Tuning a minibinder against an archaeal carboxymuconolactone decarboxylase family protein

Our target is a carboxymuconolactone decarboxylase family protein from Archaea.

Here is its sequence, possibly a single domain: MGGRKMRSGDEALKAFQKFSEDFPEDFQKFTTFASKPYMFFDPKTRELIITTILAAKGYESEFKFHLNELMRNGFTTEELKNLLLLLLIYLGAPKFLQVFRWCKEEGKL

And here is the 90-residue minibinder we start from: MSRRRRRRRRSRAERLERIREIMRDARRELAPALARGSVEEAIAAVGRLMRRAEREPDPVVQIGVVVFLEFVLHALDEELREERRRRRRR

Backbone model:
């Protein structure tokens, strides 16, 4: 493995910027439209939904980022423990153990 | 009258330019980490950028930036998962 540049991150930056340049009216429609449903949920509820989806998908870095945002927005350790129990029920033990380990690594348990 | 209490609403063009400005700043802040291939540093930079975006007074601008940063965060996570798969095979 060499010191590989992160192509996906750089490509995402360029693509989104190009979207705004090549399709300015559609980009504006997208950001205006997205602002309504995104602001509909209070931050704690929004982060809970996002964090739960990321746990199910197994996206470690995204999960850890949004777990920190969720806790910053008032989610408690007790609430987190109960969320994890729901994940055990609906995602199964292997996924639960993976997510439980991530929570411990972030210092939230 | 206090100018801080009476804020002119941004036009569609002004909103777009503000979002573009913030995206350019985001690219500059992320560039060192992307060049070094450091996912951890890049994610930390996304965190700083999101906290900065929370201070945007126009919710359309704020959400446009946040959605942009979420796409970046997702791409970085994909890169990390691919890198870990490669290392495990060696």
């Amino acid at each position: 493995m060499g010191g590989r540049k992160m192509r996906s991150g750089d490509e995402a930056l360029k693509a989104f910027q190009k979207f705004s340049e090549d399709f300015p009216e559609d980009f504006q429609k997208f950001t205006t439209f997205a602002s309504k449903p995104y602001m509909f949920f209070d931050p704690k509820t929004r982060e809970l939904i996002i964090t739960t989806i990321l746990a199910a998908k197994g996206y470690e870095s995204e999960f850890k980022f949004h777990l920190n945002e969720l806790m910053r927005n008032g989610f408690t350790t007790e609430e987190l423990k109960n969320l994890l129990l729901l994940l055990l029920i609906y995602l199964g033990a292997p996924k639960f153990l993976q997510v439980f380990r991530w929570c411990k690594e972030e210092g939230k348990l | 009258m206090s100018r801080r209490r009476r804020r002119r609403r941004r036009s569609r063009a002004e909103r777009l330019e503000r979002i573009r400005e913030i995206m350019r700043d985001a690219r500059r802040e992320l560039a060192p980490a992307l060049a070094r291939g450091s996912v951890e540093e890049a994610i930390a930079a996304v965190g700083r950028l999101m906290r900065r975006a929370e201070r945007e007074p126009d919710p359309v601008v704020q959400i446009g930036v946040v959605v942009f940063l979420e796409f970046v965060l997702h791409a970085l996570d994909e890169e990390l998962r691919e890198e870990r798969r490669r290392r495990r095979r060696r």

Every structure and every verdict on binding is a prediction from a modelled interface, not a measurement.

We begin with E54Y+Q62K. The binder's Glu54, on helix 2, forms a salt bridge with target Arg72 but sits near the negative charge of target Glu69. Its Gln62, on helix 3, has no consistent partner. This candidate is predicted to bind more tightly, so we keep both swaps. The new tyrosine lies against the target's Phe65 and Glu69 and hydrogen-bonds to its Glu47, while the lysine finds no lasting contact. A neutral ring probably suits this patch of mixed charges, though we cannot separate the two swaps.

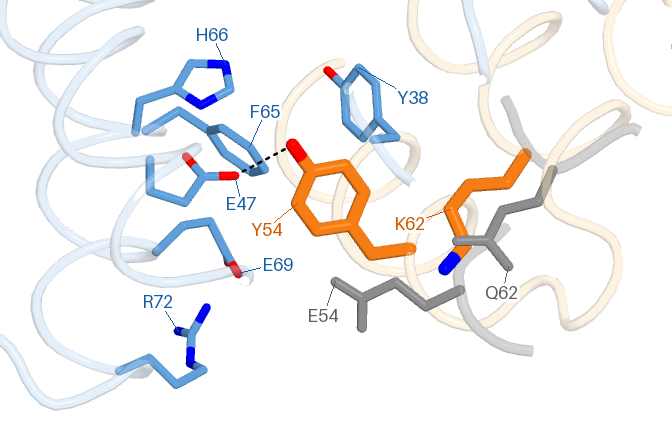
E54Y+Q62K, with old side chains in gray, new ones in orange, and target residues including Glu47, Phe65, Glu69 and Arg72 in blue. The close-ups each come from a single predicted structure, whose polar contacts are dashed; a bond that most other predictions lack is treated as absent in the text.

Next is L16Q, on helix 1, where the binder's leucine rests on target Pro24, Phe27 and Gln28. The swap is predicted to be tolerated, with no gain, and the leucine stays. Glutamine lets go of the proline, and binder Arg20 loses its hydrogen bond to the backbone of target Ser20. Neither contact seems essential.

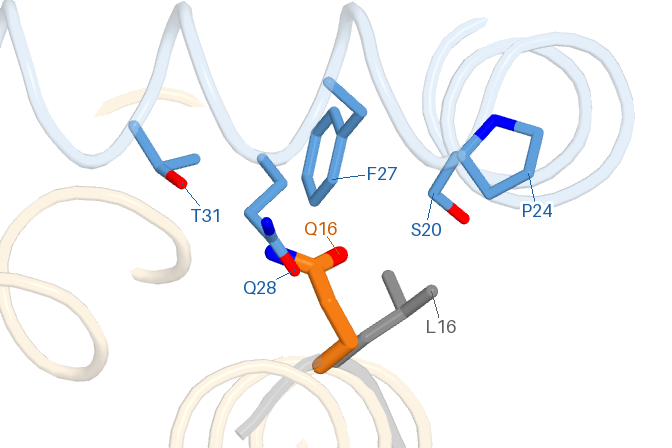
L16Q beside target Pro24, Phe27 and Gln28.

Now take I63A. The binder's Ile63, on helix 3, touches target Thr31, Ala34, Ser35 and Tyr38. By the model, this candidate is more likely to bind, and it becomes the best design so far. Alanine keeps those partners except for target Thr31, which binder Ile19 picks up. A plausible reading is that space is tight here, and a methyl group lets the helices settle together more comfortably than a branched side chain does.

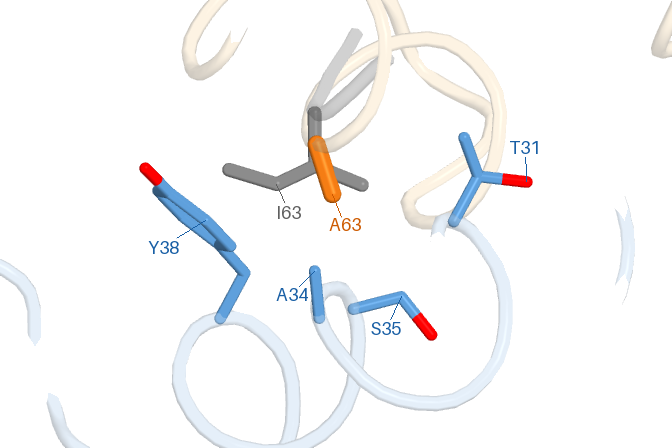
I63A facing target Thr31, Ala34, Ser35 and Tyr38.

On that background comes G47N+V67S. The binder's Gly47, on helix 2, only grazes target Phe65, and its Val67, on helix 3, lies against target Phe16 and Phe30. The pair is predicted to be advantageous and is carried forward. Asparagine now rests on target Phe65, binder Tyr54 regains a contact with that ring, and serine keeps the valine's partners. Replacing glycine may fill a gap or steady the helix. The contacts don't explain why serine would suit an aromatic neighbourhood, and neither swap can take the credit alone.

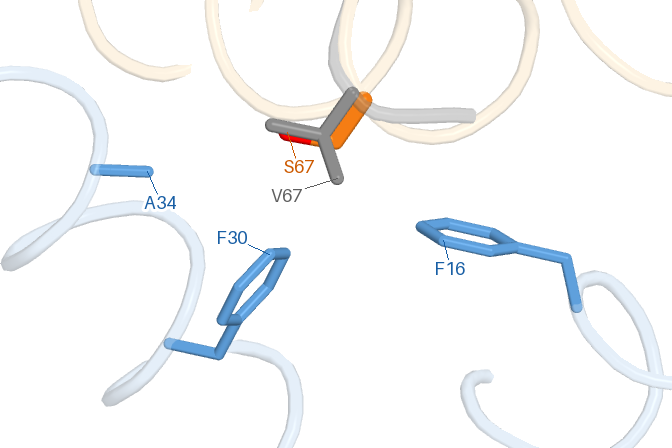
V67S among target Phe16, Phe30 and Ala34.

What about R20Y? The binder's Arg20, on helix 1, touches target Ser20 and hydrogen-bonds to its backbone. Predicted binding is about the same, so we keep arginine. Tyrosine reproduces both interactions and also reaches target Glu21, while contacts elsewhere come and go. Apparently either side chain can do this job.

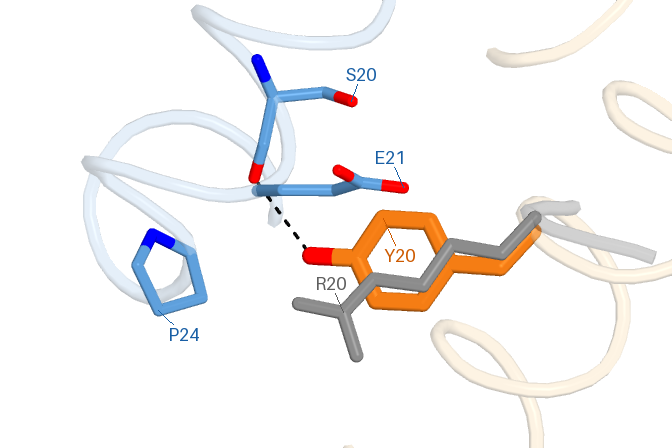
R20Y next to target Ser20, Glu21 and Pro24.

With L16M we return to the binder leucine that sits on target Pro24, Phe27 and Gln28. The model finds this candidate about as likely to bind, and it is set aside. Methionine misses the proline, and binder Arg12 loses a backbone hydrogen bond to target Gln28. A flexible hydrophobic chain seems an adequate substitute.

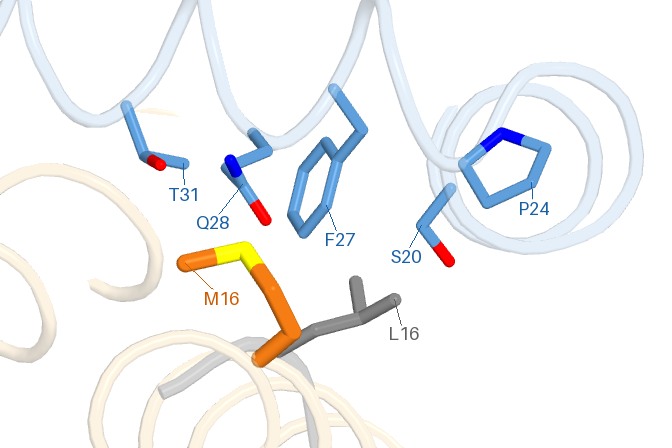
L16M with target Pro24, Phe27 and Gln28.

Consider G37W+A63E. The binder's Gly37, in a loop, just brushes target Met6, and its Ala63 sits against target Ala34, Ser35 and Tyr38. This candidate is predicted to bind far more weakly and is dropped. The model cannot place it reliably on the target, so we have no new contacts to read. Glutamate may force a charge into a cramped spot, tryptophan may disturb a loop that needs glycine's flexibility, or both.

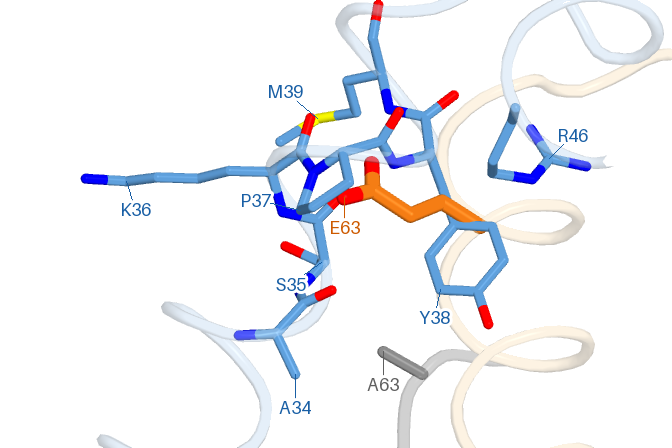
A63E, laid onto the earlier design's pose, near target Ala34, Ser35, Tyr38 and Arg46.

R84Y takes us to the far end of helix 3, where the binder's arginine makes a salt bridge with target Glu60. Predicted binding hardly moves, and arginine stays. Tyrosine hydrogen-bonds to the same glutamate, which suggests that a charge pair is not required here.

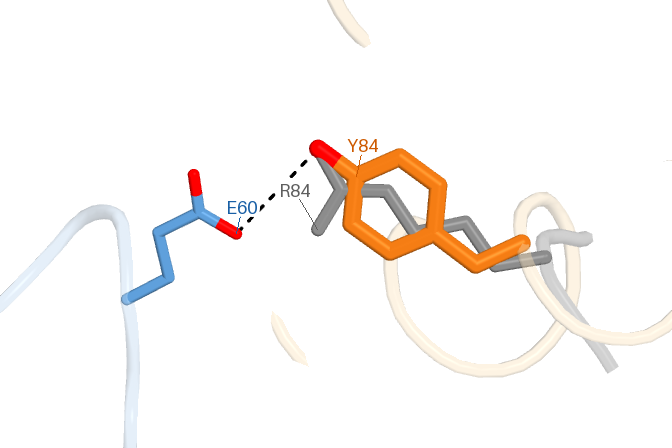
R84Y opposite target Glu60.

Back on helix 1, we have R27A. The binder's Arg27 touches target Leu13 and Lys14 and hydrogen-bonds to target Gln17, with its positive charge close to the lysine's. The prediction is tighter binding, and this becomes the best design so far. Alanine retains only the contact with the leucine. Relief from charge repulsion, perhaps helped by alanine's liking for helices, seems to outweigh the lost hydrogen bond.

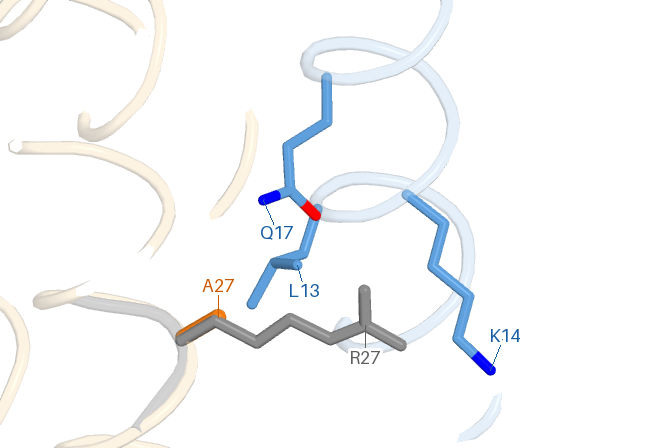
R27A alongside target Leu13, Lys14 and Gln17.

Now for Y54R. The binder's Tyr54 lies against target Glu47, Phe65 and Glu69, with a hydrogen bond to the first of these. The swap is predicted to be severely damaging, so tyrosine stays. Arginine makes a salt bridge with target Glu69, but it gives up the ring's contacts and comes close to target Arg72. Notice how this mirrors the original glutamate: either charge finds one attractive neighbour and one repulsive one. That is probably why neutral tyrosine does better.

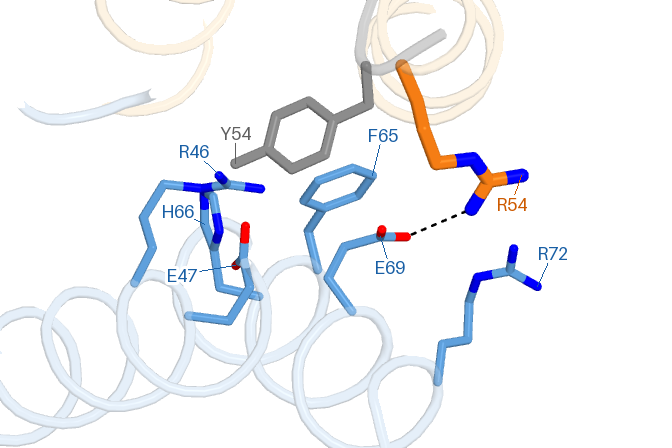
Y54R amid target Glu47, Phe65, Glu69 and Arg72.

V60W+F71Y changes two places on helix 3. The binder's Val60 touches target Thr31 and Thr32, and its Phe71 touches target Ala12 and Phe16. By the model, this candidate is less likely to bind, and we keep neither swap. Tryptophan shifts to target Thr32 and Ser35, while tyrosine holds the phenylalanine's partners. The cost could come from the tryptophan's bulk or from a hydroxyl in nonpolar surroundings.

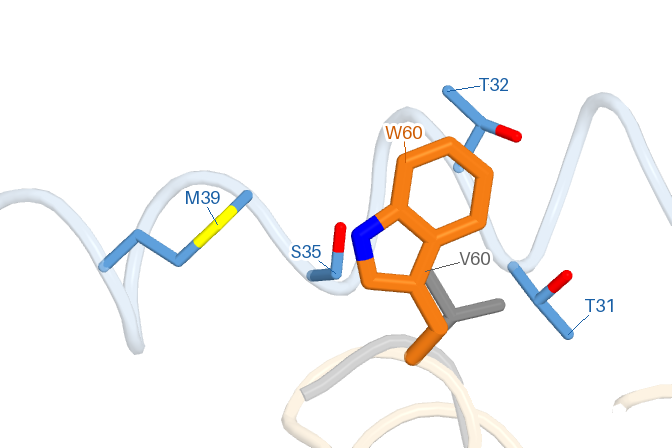
V60W near target Thr31, Thr32, Ser35 and Met39.

L16M comes up again, now with Ala27 in the binder, and the leucine still meets target Pro24, Phe27 and Gln28. The swap is predicted to be neutral and is not kept. Methionine again misses the proline, and this time binder Val60 slips off target Thr32, apparently at little cost.

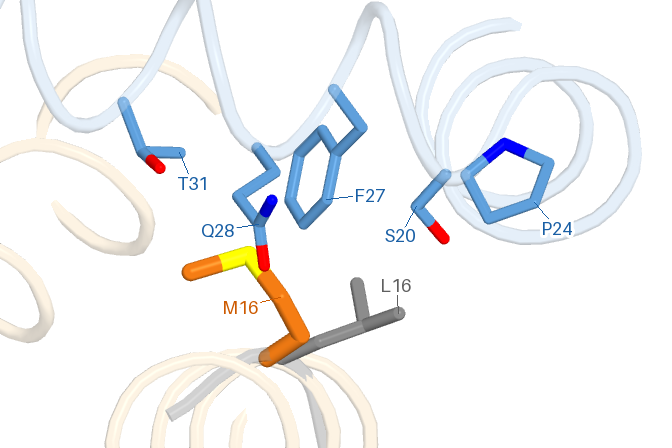
L16M in the neighbourhood of target Pro24, Phe27 and Gln28.

R20Y also returns on this background, replacing the arginine that touches target Ser20 and bonds to its backbone. The candidate is predicted to bind about equally well, so arginine remains. Tyrosine preserves those interactions and adds target Glu21, but binder Met23 loses touch with target Gln17, and binder Glu79 no longer rests against target Ser8. Gains and losses may simply cancel.

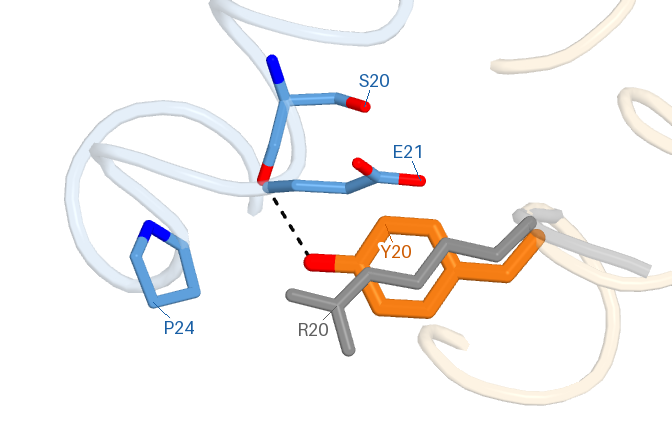
R20Y with target Ser20, Glu21 and Pro24.

On helix 2, M50L replaces a binder methionine that leans on target Phe65. The model sees no real change in binding, and we stay with methionine. Leucine meets the same ring, so a medium-sized hydrophobic side chain seems sufficient.

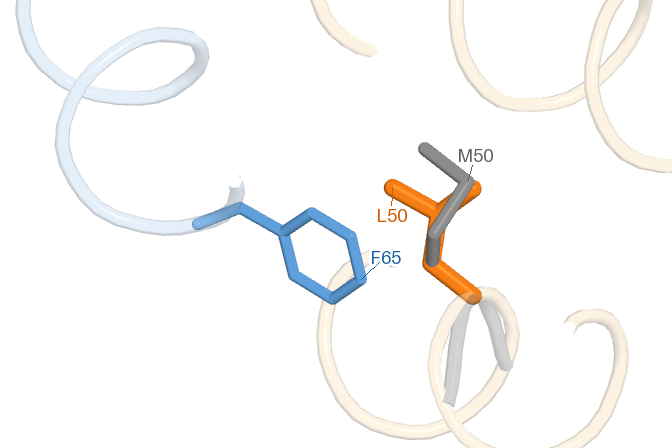
M50L against target Phe65.

Put those two hydrophobic swaps together and we get L16M+M50L, changing the binder's leucine on target Pro24, Phe27 and Gln28 and its methionine on target Phe65. The combination is predicted to be tolerated, without benefit, and is not adopted. Contacts follow the single swaps: the target's Phe65 stays covered, while the contacts with its Pro24 and Thr32 drop away. Nothing suggests that the two sites cooperate.

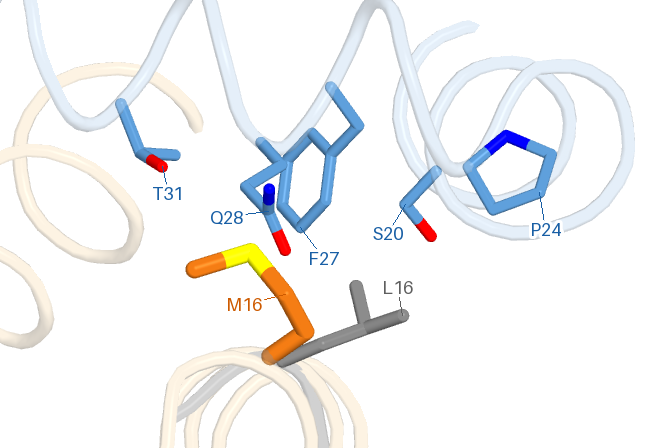
L16M close to target Pro24, Phe27 and Gln28.

Then there is D77G, on helix 3. The binder's Asp77 touches target Tyr59 and Ser61, and hydrogen-bonds to that serine's side chain and to the backbone of target Ser61 and Glu62. It also sits near that glutamate's negative charge. Predicted binding is about unchanged, and aspartate stays. Glycine scarcely reaches the serine, and some packing elsewhere goes too, but binder Glu70 is no longer close to target Glu62. Perhaps reduced repulsion pays for the missing hydrogen bonds.

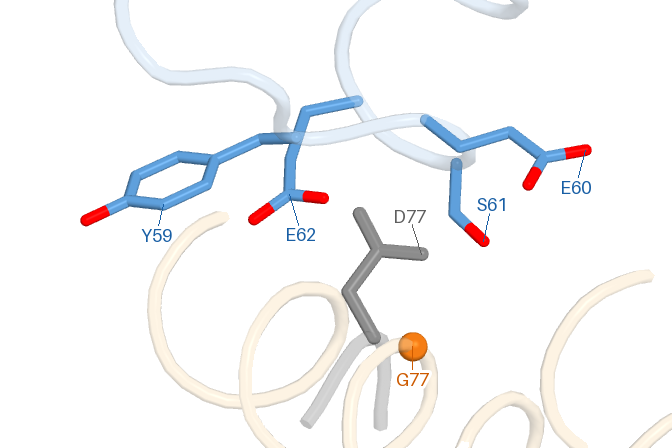
D77G by target Tyr59, Glu60, Ser61 and Glu62.

A63M revisits the binder alanine facing target Ala34, Ser35 and Tyr38. This candidate is predicted to bind more weakly, so alanine is retained. Methionine touches the same residues, and binder Tyr54 loses its packing against target Glu47. Together with the isoleucine and glutamate results, this suggests a site with little spare room.

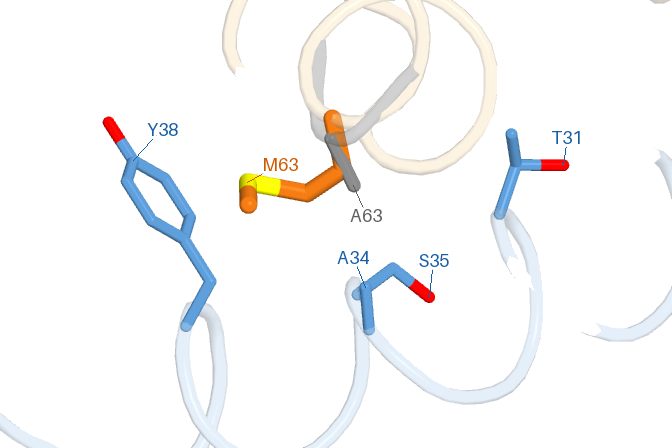
A63M beside target Thr31, Ala34, Ser35 and Tyr38.

L16F puts a ring in place of the binder leucine on target Pro24, Phe27 and Gln28. The swap is predicted to be damaging, and leucine stays. Phenylalanine keeps those partners and extends to target Ser20, whose backbone loses its hydrogen bond from binder Arg20. Glutamine cost that same bond without a penalty, so the bulk of a rigid ring is the likelier explanation.

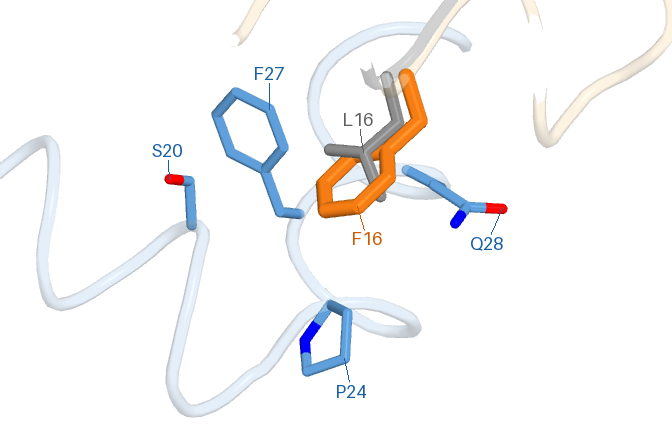
L16F among target Ser20, Pro24, Phe27 and Gln28.

The best design overall, then, carries R27A+G47N+E54Y+Q62K+I63A+V67S. It is predicted to bind far more tightly than the start, and the model is confident of its interface.

Here is its sequence: MSRRRRRRRRSRAERLERIREIMRDAARELAPALARGSVEEAIAAVNRLMRRAYREPDPVVKAGVVSFLEFVLHALDEELREERRRRRRR

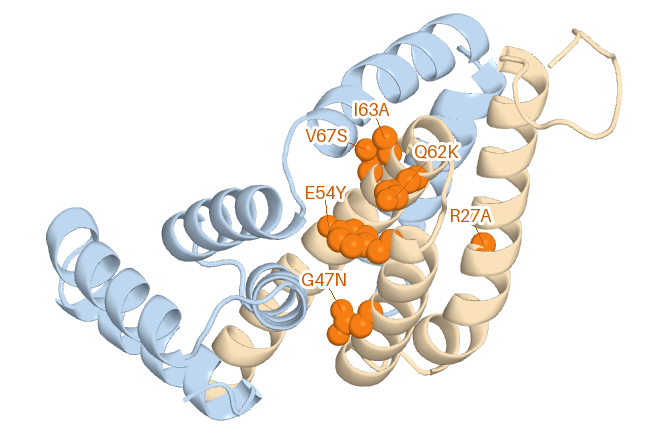
The whole final complex, with the target in pale blue, the binder in pale orange, and side chains that differ from the start as orange spheres.

So what does this target want from a binder? In the model, much of the interface is nonpolar: the binder's Leu16, Ile19, Met23, Phe68, Phe71 and Val72 cover the target's Leu13, Phe16 and Phe27, while helix 2 gathers around target Phe65. The binder's Glu70, His74, Asp77, Glu79 and Arg84 add polar contacts. Many of these positions were never varied, so their individual worth is unknown.

The predictions favor a neutral ring that can hydrogen-bond, tyrosine, at binder position 54. They favor small alanines at binder position 63, against target Ala34, Ser35 and Tyr38, and at 27, near target Lys14. The binder's Asn47 and Ser67 are favored as a pair, and its Lys62, which touches target Tyr38 in the final model, is untested alone. There is latitude elsewhere on the binder: leucine, methionine or glutamine at 16, arginine or tyrosine at 20 and 84, methionine or leucine at 50, and even glycine at 77.

On the same evidence, avoid a charge at binder position 54, larger side chains at 63, arginine at 27 and phenylalanine at 16, along with the combinations G37W+A63E and V60W+F71Y. The predictions appear to favor a comfortable fit and compatible charges over simply touching more of the target.